Side-chain replacements in a minibinder against a DUF4303 protein

The site on the target, a DUF4303 domain-containing protein from Chitinophagaceae, posed a problem of charge and burial. Aspartate and glutamate crowded its loops, alongside exposed backbone groups and scattered nonpolar side chains, so a binder covering it had to compensate many polar groups for the water they lost.

Target sequence: MESVAILSAAIETATRKAFAELADRCGGEQLYAFALYSDEDAITLCPSANTLEHLEAGGDKDDWAYYQFEPAEWKYEMEGAEKEFNQISAQLRHAAQKTVGTEKRSRQLRELAVSVLAKLKEEGFFNSLAKREVFLTWSVSDSDMDPEIIEPIIRLLNGPFYAQQYIDWMKTWD

The starting design was an arginine-rich minibinder of 69 residues with two helices.

Starting sequence: RRRRLIRLLRRLLDYFRRRRRRNRQRYRRYVRKGGDDEDLNPYQRYYHKEAKPIRRRIHLIKRLLRRLR

In silico complex, binder last:
């Protein structure tokens, strides 16, 4: 089984590479959002990012926050550092075949991904490449979002501008 | 009439949640068969892209339910 330190380092390397590639690829568009996301069985890890231009072109004005904050709707879903994220995902699949339970692995992956995002935020990594504040989140594409889990993550990863908008959106959830 | 619409929307919500679960279980079974990583990387991408329309429908139904209450 891979060590926590090895997996954490792989996630950080992949994340740095992915966002740097997307900052170049976006052609001057305002990269306002980045996420790491997985599935409920924790056998994938994928990046996603969005630009203001994509949001404005494709967003439903009556449902703006969904398009603003949902990584599955973003321009660069599963783009950036593809080889590195595929290798991480293969390691996650291998670990899943060797273990019976999913809940602990899923929690561990979430915590590692969030800690990497928090570290890079604290370094100013995202803001320096995007030349602006970047909304950061964790997501699970095939599960309902649990406010008790997500709200602390949003507050940890973001300043008040994006955190308050996300939390206001959360209050409209069923 | 309003109560009947709410019950219909909750049935649709249950349907799409079951579809989400079935899609996840199908993919999980494929992974557990021990396919090679080259075979599984394309399915990883398809899995998340298949999950998106289901997630969008669930979101829409929740939005409609909220407006009826």
């Amino acid at each position: 089984m891979e060590s926590v330190a090895i997996l954490s380092a792989a996630i950080e390397t992949a994340t740095r590479k992915a966002f740097a590639e997307l900052a170049d690829r976006c052609g001057g568009e305002q990269l306002y959002a980045f996420a790491l996301y997985s599935d409920e069985d924790a056998i994938t890890l994928c990046p996603s990012a969005n630009t203001l231009e994509h949001l404005e072109a494709g967003g439903d004005k009556d449902d703006w926050a969904y398009y603003q904050f949902e990584p599955a709707e973003w321009k660069y879903e599963m783009e950036g550092a593809e080889k590195e994220f595929n290798q991480i995902s293969a390691q996650l699949r291998h670990a899943a075949q060797k273990t019976v339970g999913t809940e602990k692995r899923s929690r561990q992956l979430r915590e590692l991904a969030v800690s990497v995002l928090a570290k890079l935020k604290e370094e100013g990594f995202f803001n320096s490449l995007a030349k602006r504040e970047v909304f950061l989140t964790w997501s699970v594409s095939d599960s309902d979002m649990d406010p008790e889990i997500i709200e602390p993550i949003i507050r940890l990863l973001n300043g008040p501008f994006y955190a308050q908008q996300y939390i206001d959106w959360m209050k409209t959830w069923d | 009439r309003r109560r009947r619409l709410i019950r219909l929307l909750r049935r649709l919500l249950d349907y799409f949640r079951r579809r989400r679960r079935r899609n996840r279980q199908r993919y999980r079974r494929y992974v557990r068969k021990g396919g090679d990583d080259e075979d599984l990387n394309p399915y990883q991408r398809y899995y998340h892209k298949e999950a998106k329309p289901i997630r969008r429908r669930i979101h829409l139904i929740k939005r409609l339910l909220r407006r009826l209450r």

All structures and outcomes were computed, and none was confirmed by experiment. A script chose the replacements, and each design was made from and compared with the best one so far, called the reference. Replaced residues always belong to the binder.

1. The first replacement was Arg55 to Trp, in helix 2. The arginine had formed a salt bridge with target Glu70 and hydrogen bonds to the backbone of target Val140, Ser141 and Ser143. The prediction read as a probable loss in affinity, and the reference stood. No reliable pose emerged, so the new contacts were unknown. A rigid, neutral indole presumably could not stand in for a flexible cation among these oxygen atoms.

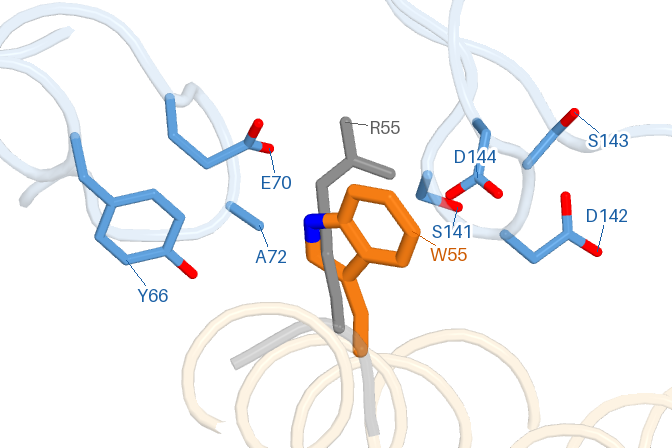
Arg55 to Trp, with the old side chain gray, the new one orange and target residues blue, including Glu70, Ser141 and Ser143. Throughout, dashed lines are the polar contacts of just the one model drawn; the text counts only contacts that most of the models share.

2. This design combined Asn41 to Tyr and His48 to Tyr in helix 2. Asn41 had touched target Asn86 and hydrogen-bonded to target Arg93, while His48 lay against target Tyr37, Thr44 and Met78, bonding to Thr44 and Ser141. With both replacements, recognition of the target was predicted to improve greatly, and the design became the reference. Tyr41 lay against target Met78, Glu82 and Asn86. Tyr48 kept the histidine's neighbours, added target Cys46 and hydrogen-bonded to the backbone of target Ser38 and Asp39. The larger rings probably filled the surface better while reaching backbone partners, although their contributions could not be separated.

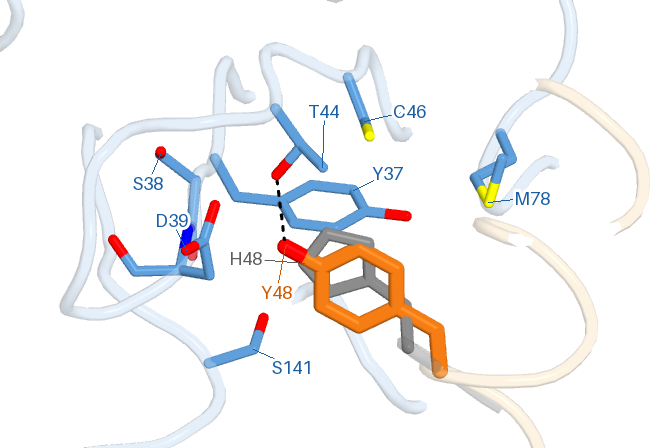
His48 to Tyr among target Tyr37, Ser38, Asp39, Thr44, Cys46 and Met78.

3. Arg24 to Lys in helix 1 was paired with Leu60 to Asn in helix 2. Arg24 had bridged to target Glu40 and bonded to the backbone of target Asp142; Leu60 had no lasting contact. The resulting binder was a comparable predicted hit to the reference, which was retained. Lys24 formed salt bridges with target Asp39, Asp41 and Asp142, and Asn60 grazed target Asp63. The acidic cluster around position 24 apparently accommodated either cation.

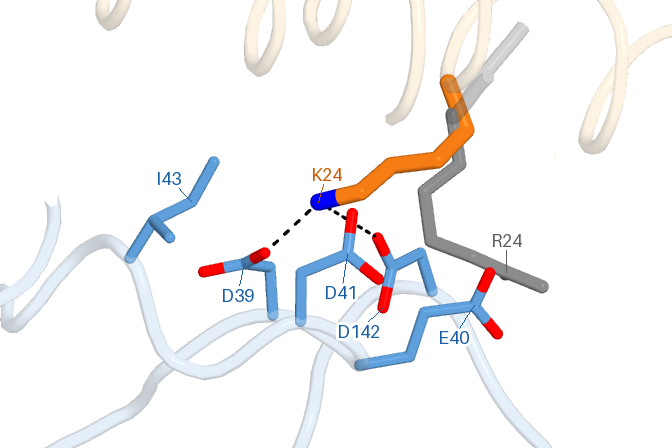
Arg24 to Lys near target Asp39, Glu40, Asp41 and Asp142.

4. Asp36 to Asn, in the loop between the helices, accompanied Lys52 to Glu in helix 2. Asp36 had no regular partner, whereas Lys52 had paired with target Glu77 and bonded to the backbone of target Ala72. The computed result pointed to a large loss in affinity, and neither replacement was kept. The binder could not be placed with confidence. Repulsion between the new carboxylate and target Glu77 was a plausible cause, though the loop replacement may have contributed.

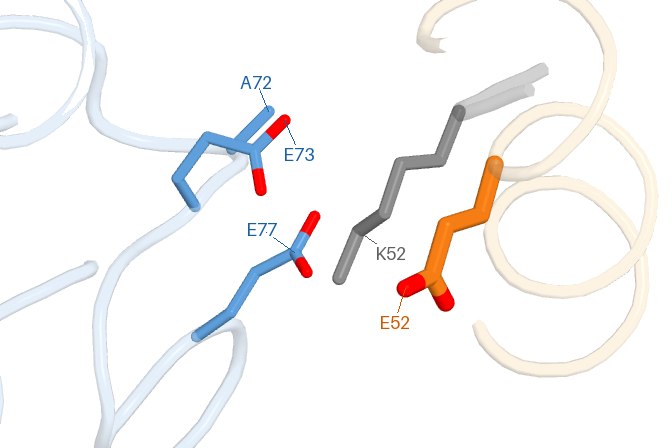
Lys52 to Glu with target Ala72, Glu73 and Glu77.

5. Asp37 to Gly and Arg55 to Glu were made together in helix 2. In the reference, Asp37 made no persistent contact, and Arg55 engaged target Glu70 and Ser141. With these replacements, recognition was expected to deteriorate, so the reference was unchanged. Gly37 found no partner, and Glu55 rested against target Ser141 and Asp142 without the former salt bridge or backbone hydrogen bond. An acid probably suited this acidic patch poorly, and glycine may also have loosened the helix.

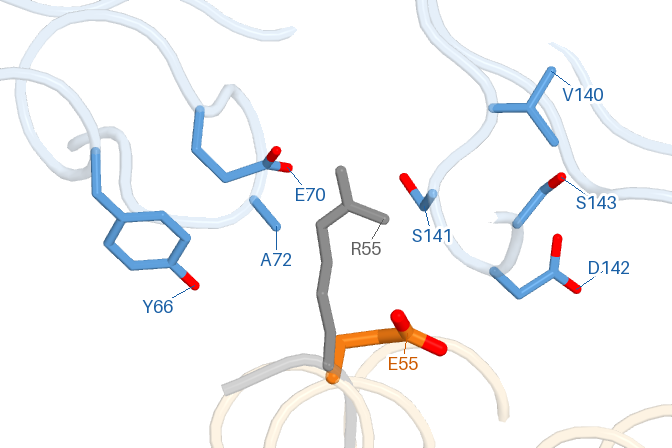
Arg55 to Glu beside target Glu70, Ser141 and Asp142.

6. The next design carried Asp37 to Gln and Arg63 to Lys, toward opposite ends of helix 2. Asp37 lacked a steady partner; Arg63 had bridged to target Asp63 and bonded to the backbone of target Asp62. This binder was modelled as about equal to the reference and was not adopted. Lys63 reproduced the arginine's contacts, and Gln37 gained a backbone hydrogen bond with target Arg93. An ammonium group seemed sufficient at position 63.

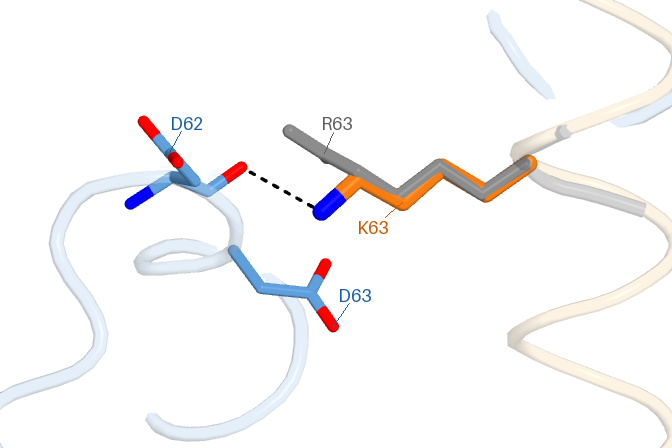
Arg63 to Lys with target Asp62 and Asp63.

7. Ile58 to Met altered a helix 2 residue that had only brushed target Asp144. The predicted effect was a loss in affinity, and isoleucine was retained. Met58 touched Asp144 just as lightly. Elsewhere, binder Tyr27 and Tyr47 gained contact with target Thr44 and Asp142, respectively, while binder Arg56 lost its close packing against target Glu73. These shifts did not explain the result.

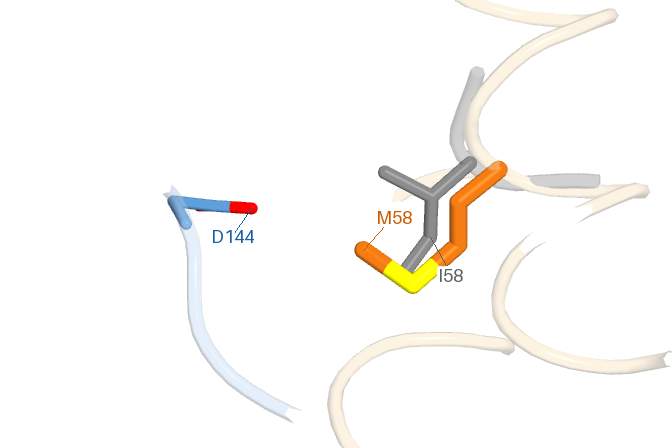
Ile58 to Met near target Asp144.

8. Tyr27 to Thr in helix 1 was combined with Asp37 to Tyr in helix 2. The Tyr27 ring had rested on target Ile43, and Asp37 had no stable contact. Given both replacements, recognition was predicted to deteriorate sharply, and the design was set aside. Thr27 scarcely reached Ile43, the binder's new Tyr37 found no lasting partner, and binder Arg24 no longer lay against target Asp41. Lost nonpolar cover over Ile43 was a likely reason, but neither replacement was tested alone.

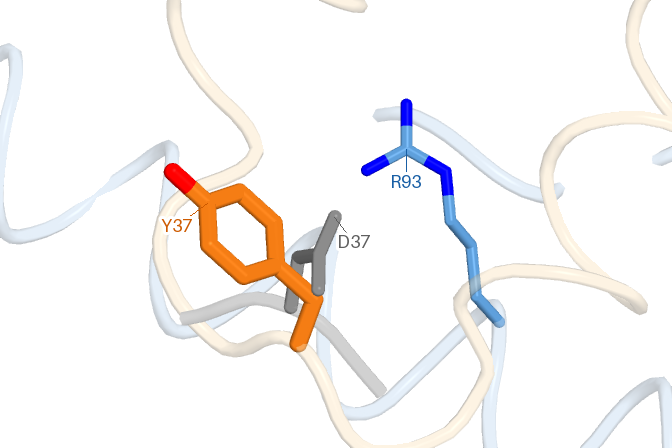
Asp37 to Tyr with target Arg93.

9. Arg69 to His changed the binder's C-terminal residue, which had hydrogen-bonded to the backbone of target Asp174. The histidine variant was predicted to be a comparable hit, and the reference stayed. His69 made no sustained contact, suggesting that the bond at this probably mobile chain end had been worth little.

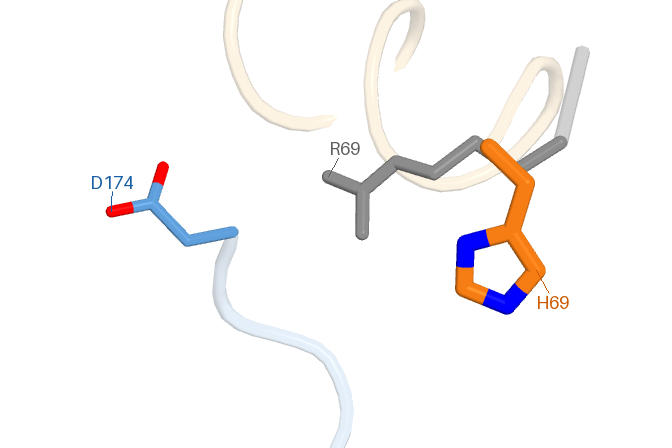
Arg69 to His near target Asp174.

10. Leu60 to Lys replaced a helix 2 residue with no consistent target contact. The prediction indicated a gain in affinity, and this design became the reference. Lys60 only skimmed target Asp60. Elsewhere, binder Asp37 engaged target Ala90 and Arg93, while binder Tyr41 lost hydrogen bonds with target Met78 and Asn86. The direct contact was too slight to explain much, but longer-range attraction to the acidic loop was plausible and fitted the lack of gain with neutral asparagine in design 3.

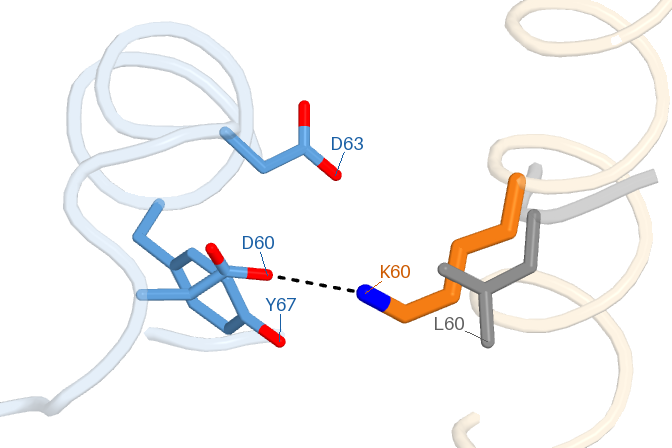
Leu60 to Lys with target Asp60, Asp63 and Tyr67.

11. Arg17 to Pro in helix 1 came with Arg56 to Lys in helix 2. Arg17 had formed a salt bridge with target Asp144; Arg56 had bridged to target Glu73 and leaned on target Tyr66. With the pair in place, recognition was expected to deteriorate severely, and the reference was kept. No dependable pose was obtained. Proline removed a charge and tends to break helices, making it the likelier cause, although the milder lysine replacement could not be cleared.

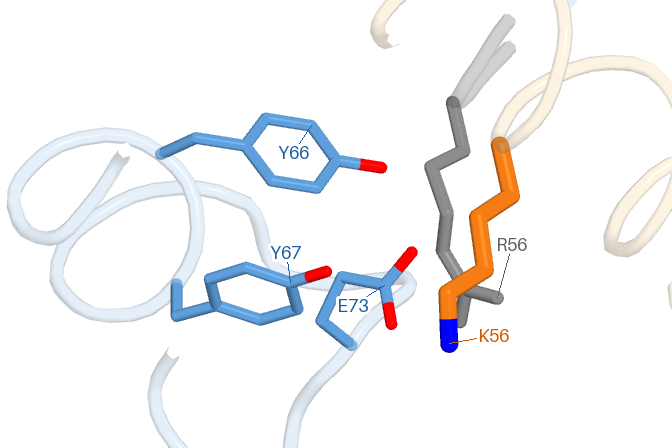
Arg56 to Lys with target Tyr66, Tyr67 and Glu73.

12. Asp36 to Pro in the connecting loop was combined with Arg55 to Lys in helix 2. Asp36 had no regular contact, while Arg55 held target Glu70 and the backbone of target Val140, Ser141 and Ser143. This binder was a stronger predicted hit and became the reference. Lys55 kept the Glu70 salt bridge and the Ser141 backbone bond, and also touched target Ala72. Pro36 barely met target Arg93, but binder Gly35 and Asp37 gained backbone hydrogen bonds with target Arg93 and Asn86, respectively, and binder Leu40 reached target Ser89. Proline may have stiffened the loop in a useful shape while lysine preserved the charge at position 55; neither could be credited alone.

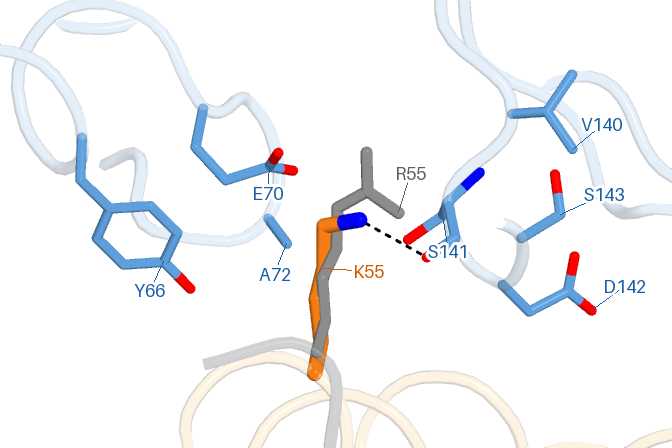
Arg55 to Lys among target Glu70, Ala72, Val140, Ser141 and Ser143.

13. His59 to Tyr replaced a helix 2 residue that had lain against target Asp63 and Tyr66, hydrogen-bonding to the former. The computed reading was probably no real difference in affinity, so histidine stayed. Tyr59 kept both neighbours and reached target Trp169, bonding to it instead of Asp63. The exchange appeared to be an even one.

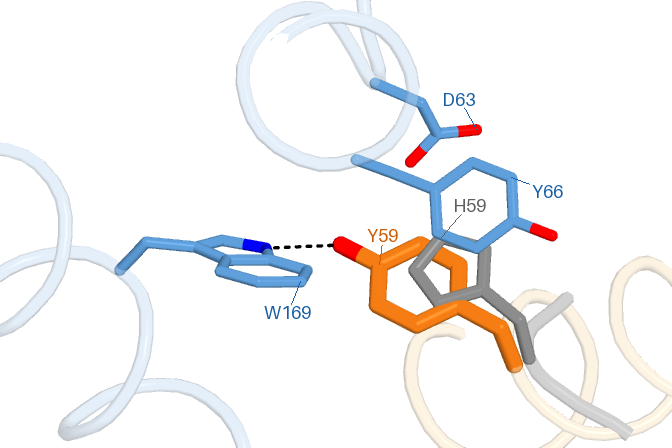
His59 to Tyr beside target Asp63, Tyr66 and Trp169.

14. Leu40 to Asn and Arg63 to Lys were made in helix 2. Leu40 had nestled against target Ser89, Ala90 and Arg93, with a backbone hydrogen bond to target Asn86, and Arg63 had engaged target Asp62 and Asp63. With both made, recognition was predicted to decline, and neither was carried forward. Lys63 preserved the polar contacts, but Asn40 touched only Arg93, and binder Asp37 lost its hold on the same target helix. Since Lys63 had been tolerated in design 6, losing the nonpolar leucine was the more probable cause.

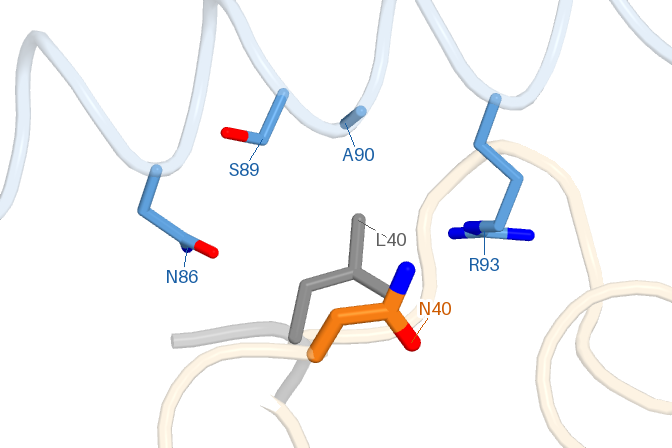
Leu40 to Asn with target Asn86, Ser89, Ala90 and Arg93.

15. Leu40 to Lys changed only that leucine, which sat against target Ser89, Ala90 and Arg93. The lysine variant was modelled as a weaker hit, and the reference remained. Lys40 made only glancing contact with Arg93, and binder Gly35 and Asp37 lost their backbone bonds to the target. As with asparagine, a polar side chain seemed unable to reproduce leucine's fit, and a cation beside Arg93 may have added repulsion.

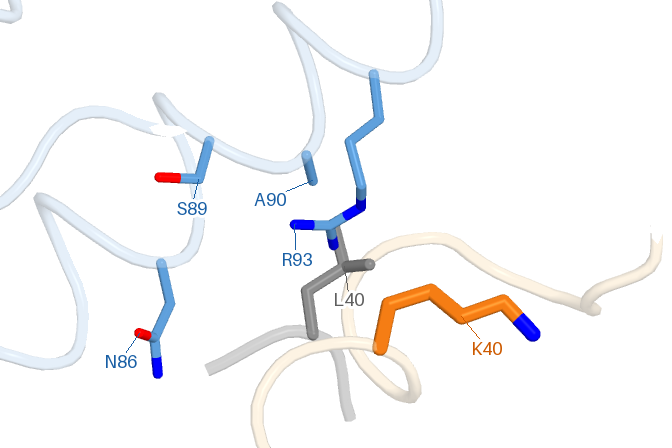
Leu40 to Lys near target Asn86, Ser89, Ala90 and Arg93.

16. Tyr27 to Phe removed the hydroxyl from a helix 1 ring that had covered target Ile43 and Thr44. The prediction suggested no real change in affinity, and tyrosine was retained. Phe27 covered the same residues. Together with design 8, this implied that the ring mattered more than its hydroxyl.

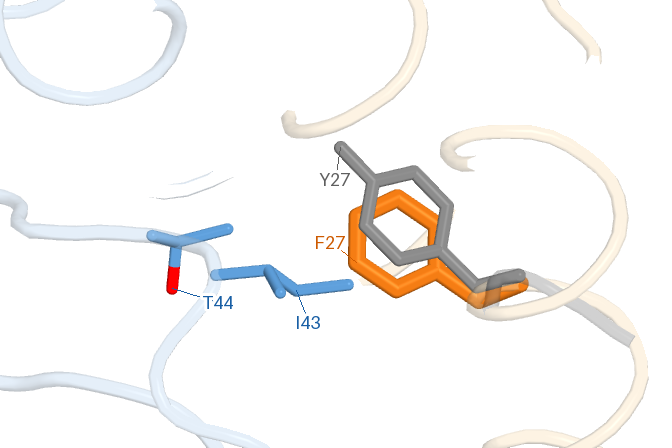
Tyr27 to Phe with target Ile43 and Thr44.

17. Arg69 to Thr replaced the terminal arginine, which in this reference only grazed target Asp174. With threonine there, recognition was expected to continue essentially unaltered, and the reference stood. Thr69 had no persistent partner, again suggesting that the terminus contributed little.

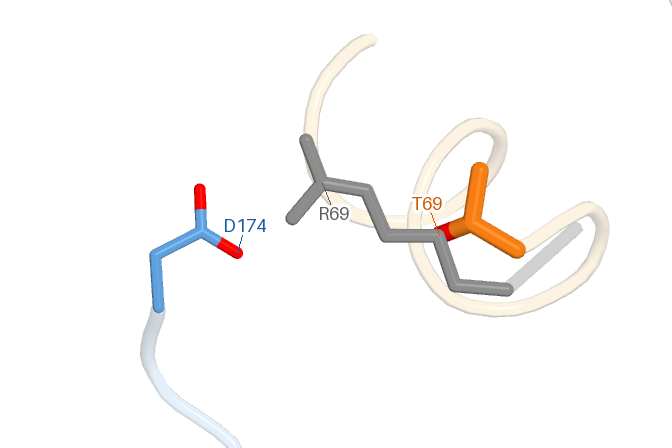
Arg69 to Thr near target Asp174.

Design 12 was the best overall. It carried Asp36 to Pro, Asn41 to Tyr, His48 to Tyr, Arg55 to Lys and Leu60 to Lys, had a confidently modelled interface, and was predicted to bind far better than the starting design.

Final sequence: RRRRLIRLLRRLLDYFRRRRRRNRQRYRRYVRKGGPDEDLYPYQRYYYKEAKPIKRRIHKIKRLLRRLR

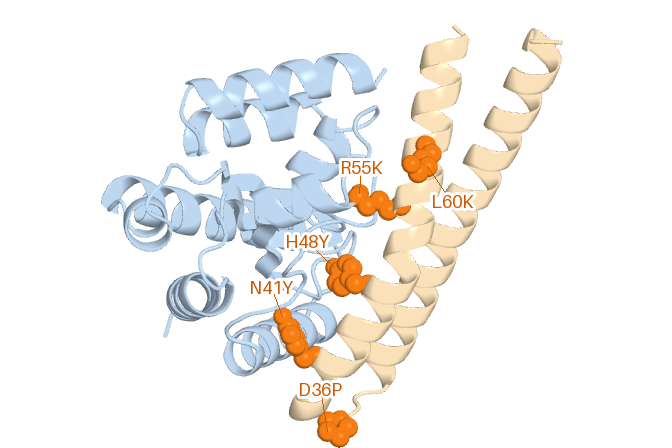
The final complex, with the target pale blue, the binder pale orange and side chains that differ from the start as orange spheres.

The predictions favored a binder with an uncharged patch flanked by cations. In that patch, they favored tyrosines at binder positions 41 and 48, introduced together, around target Met78; leucine at 40 against target Ser89, Ala90 and Arg93; and tyrosine or phenylalanine at 27 over target Ile43. Toward the acidic loops, they favored positive charge at binder positions 55 and 60, and probably at 52. Lysine or arginine served at 24 and 63, histidine or tyrosine served at 59, and position 69 was tolerant. Proline at loop position 36 was favored in company with Lys55, and isoleucine was preferred to methionine at 58 for no evident reason.

The predictions disfavored tryptophan at binder position 55 and lysine at 40, so added positive charge did not help everywhere. On the less direct evidence of paired replacements, they also argued against acids at 52 and 55, asparagine at 40, a small side chain at 27 and proline within helix 1.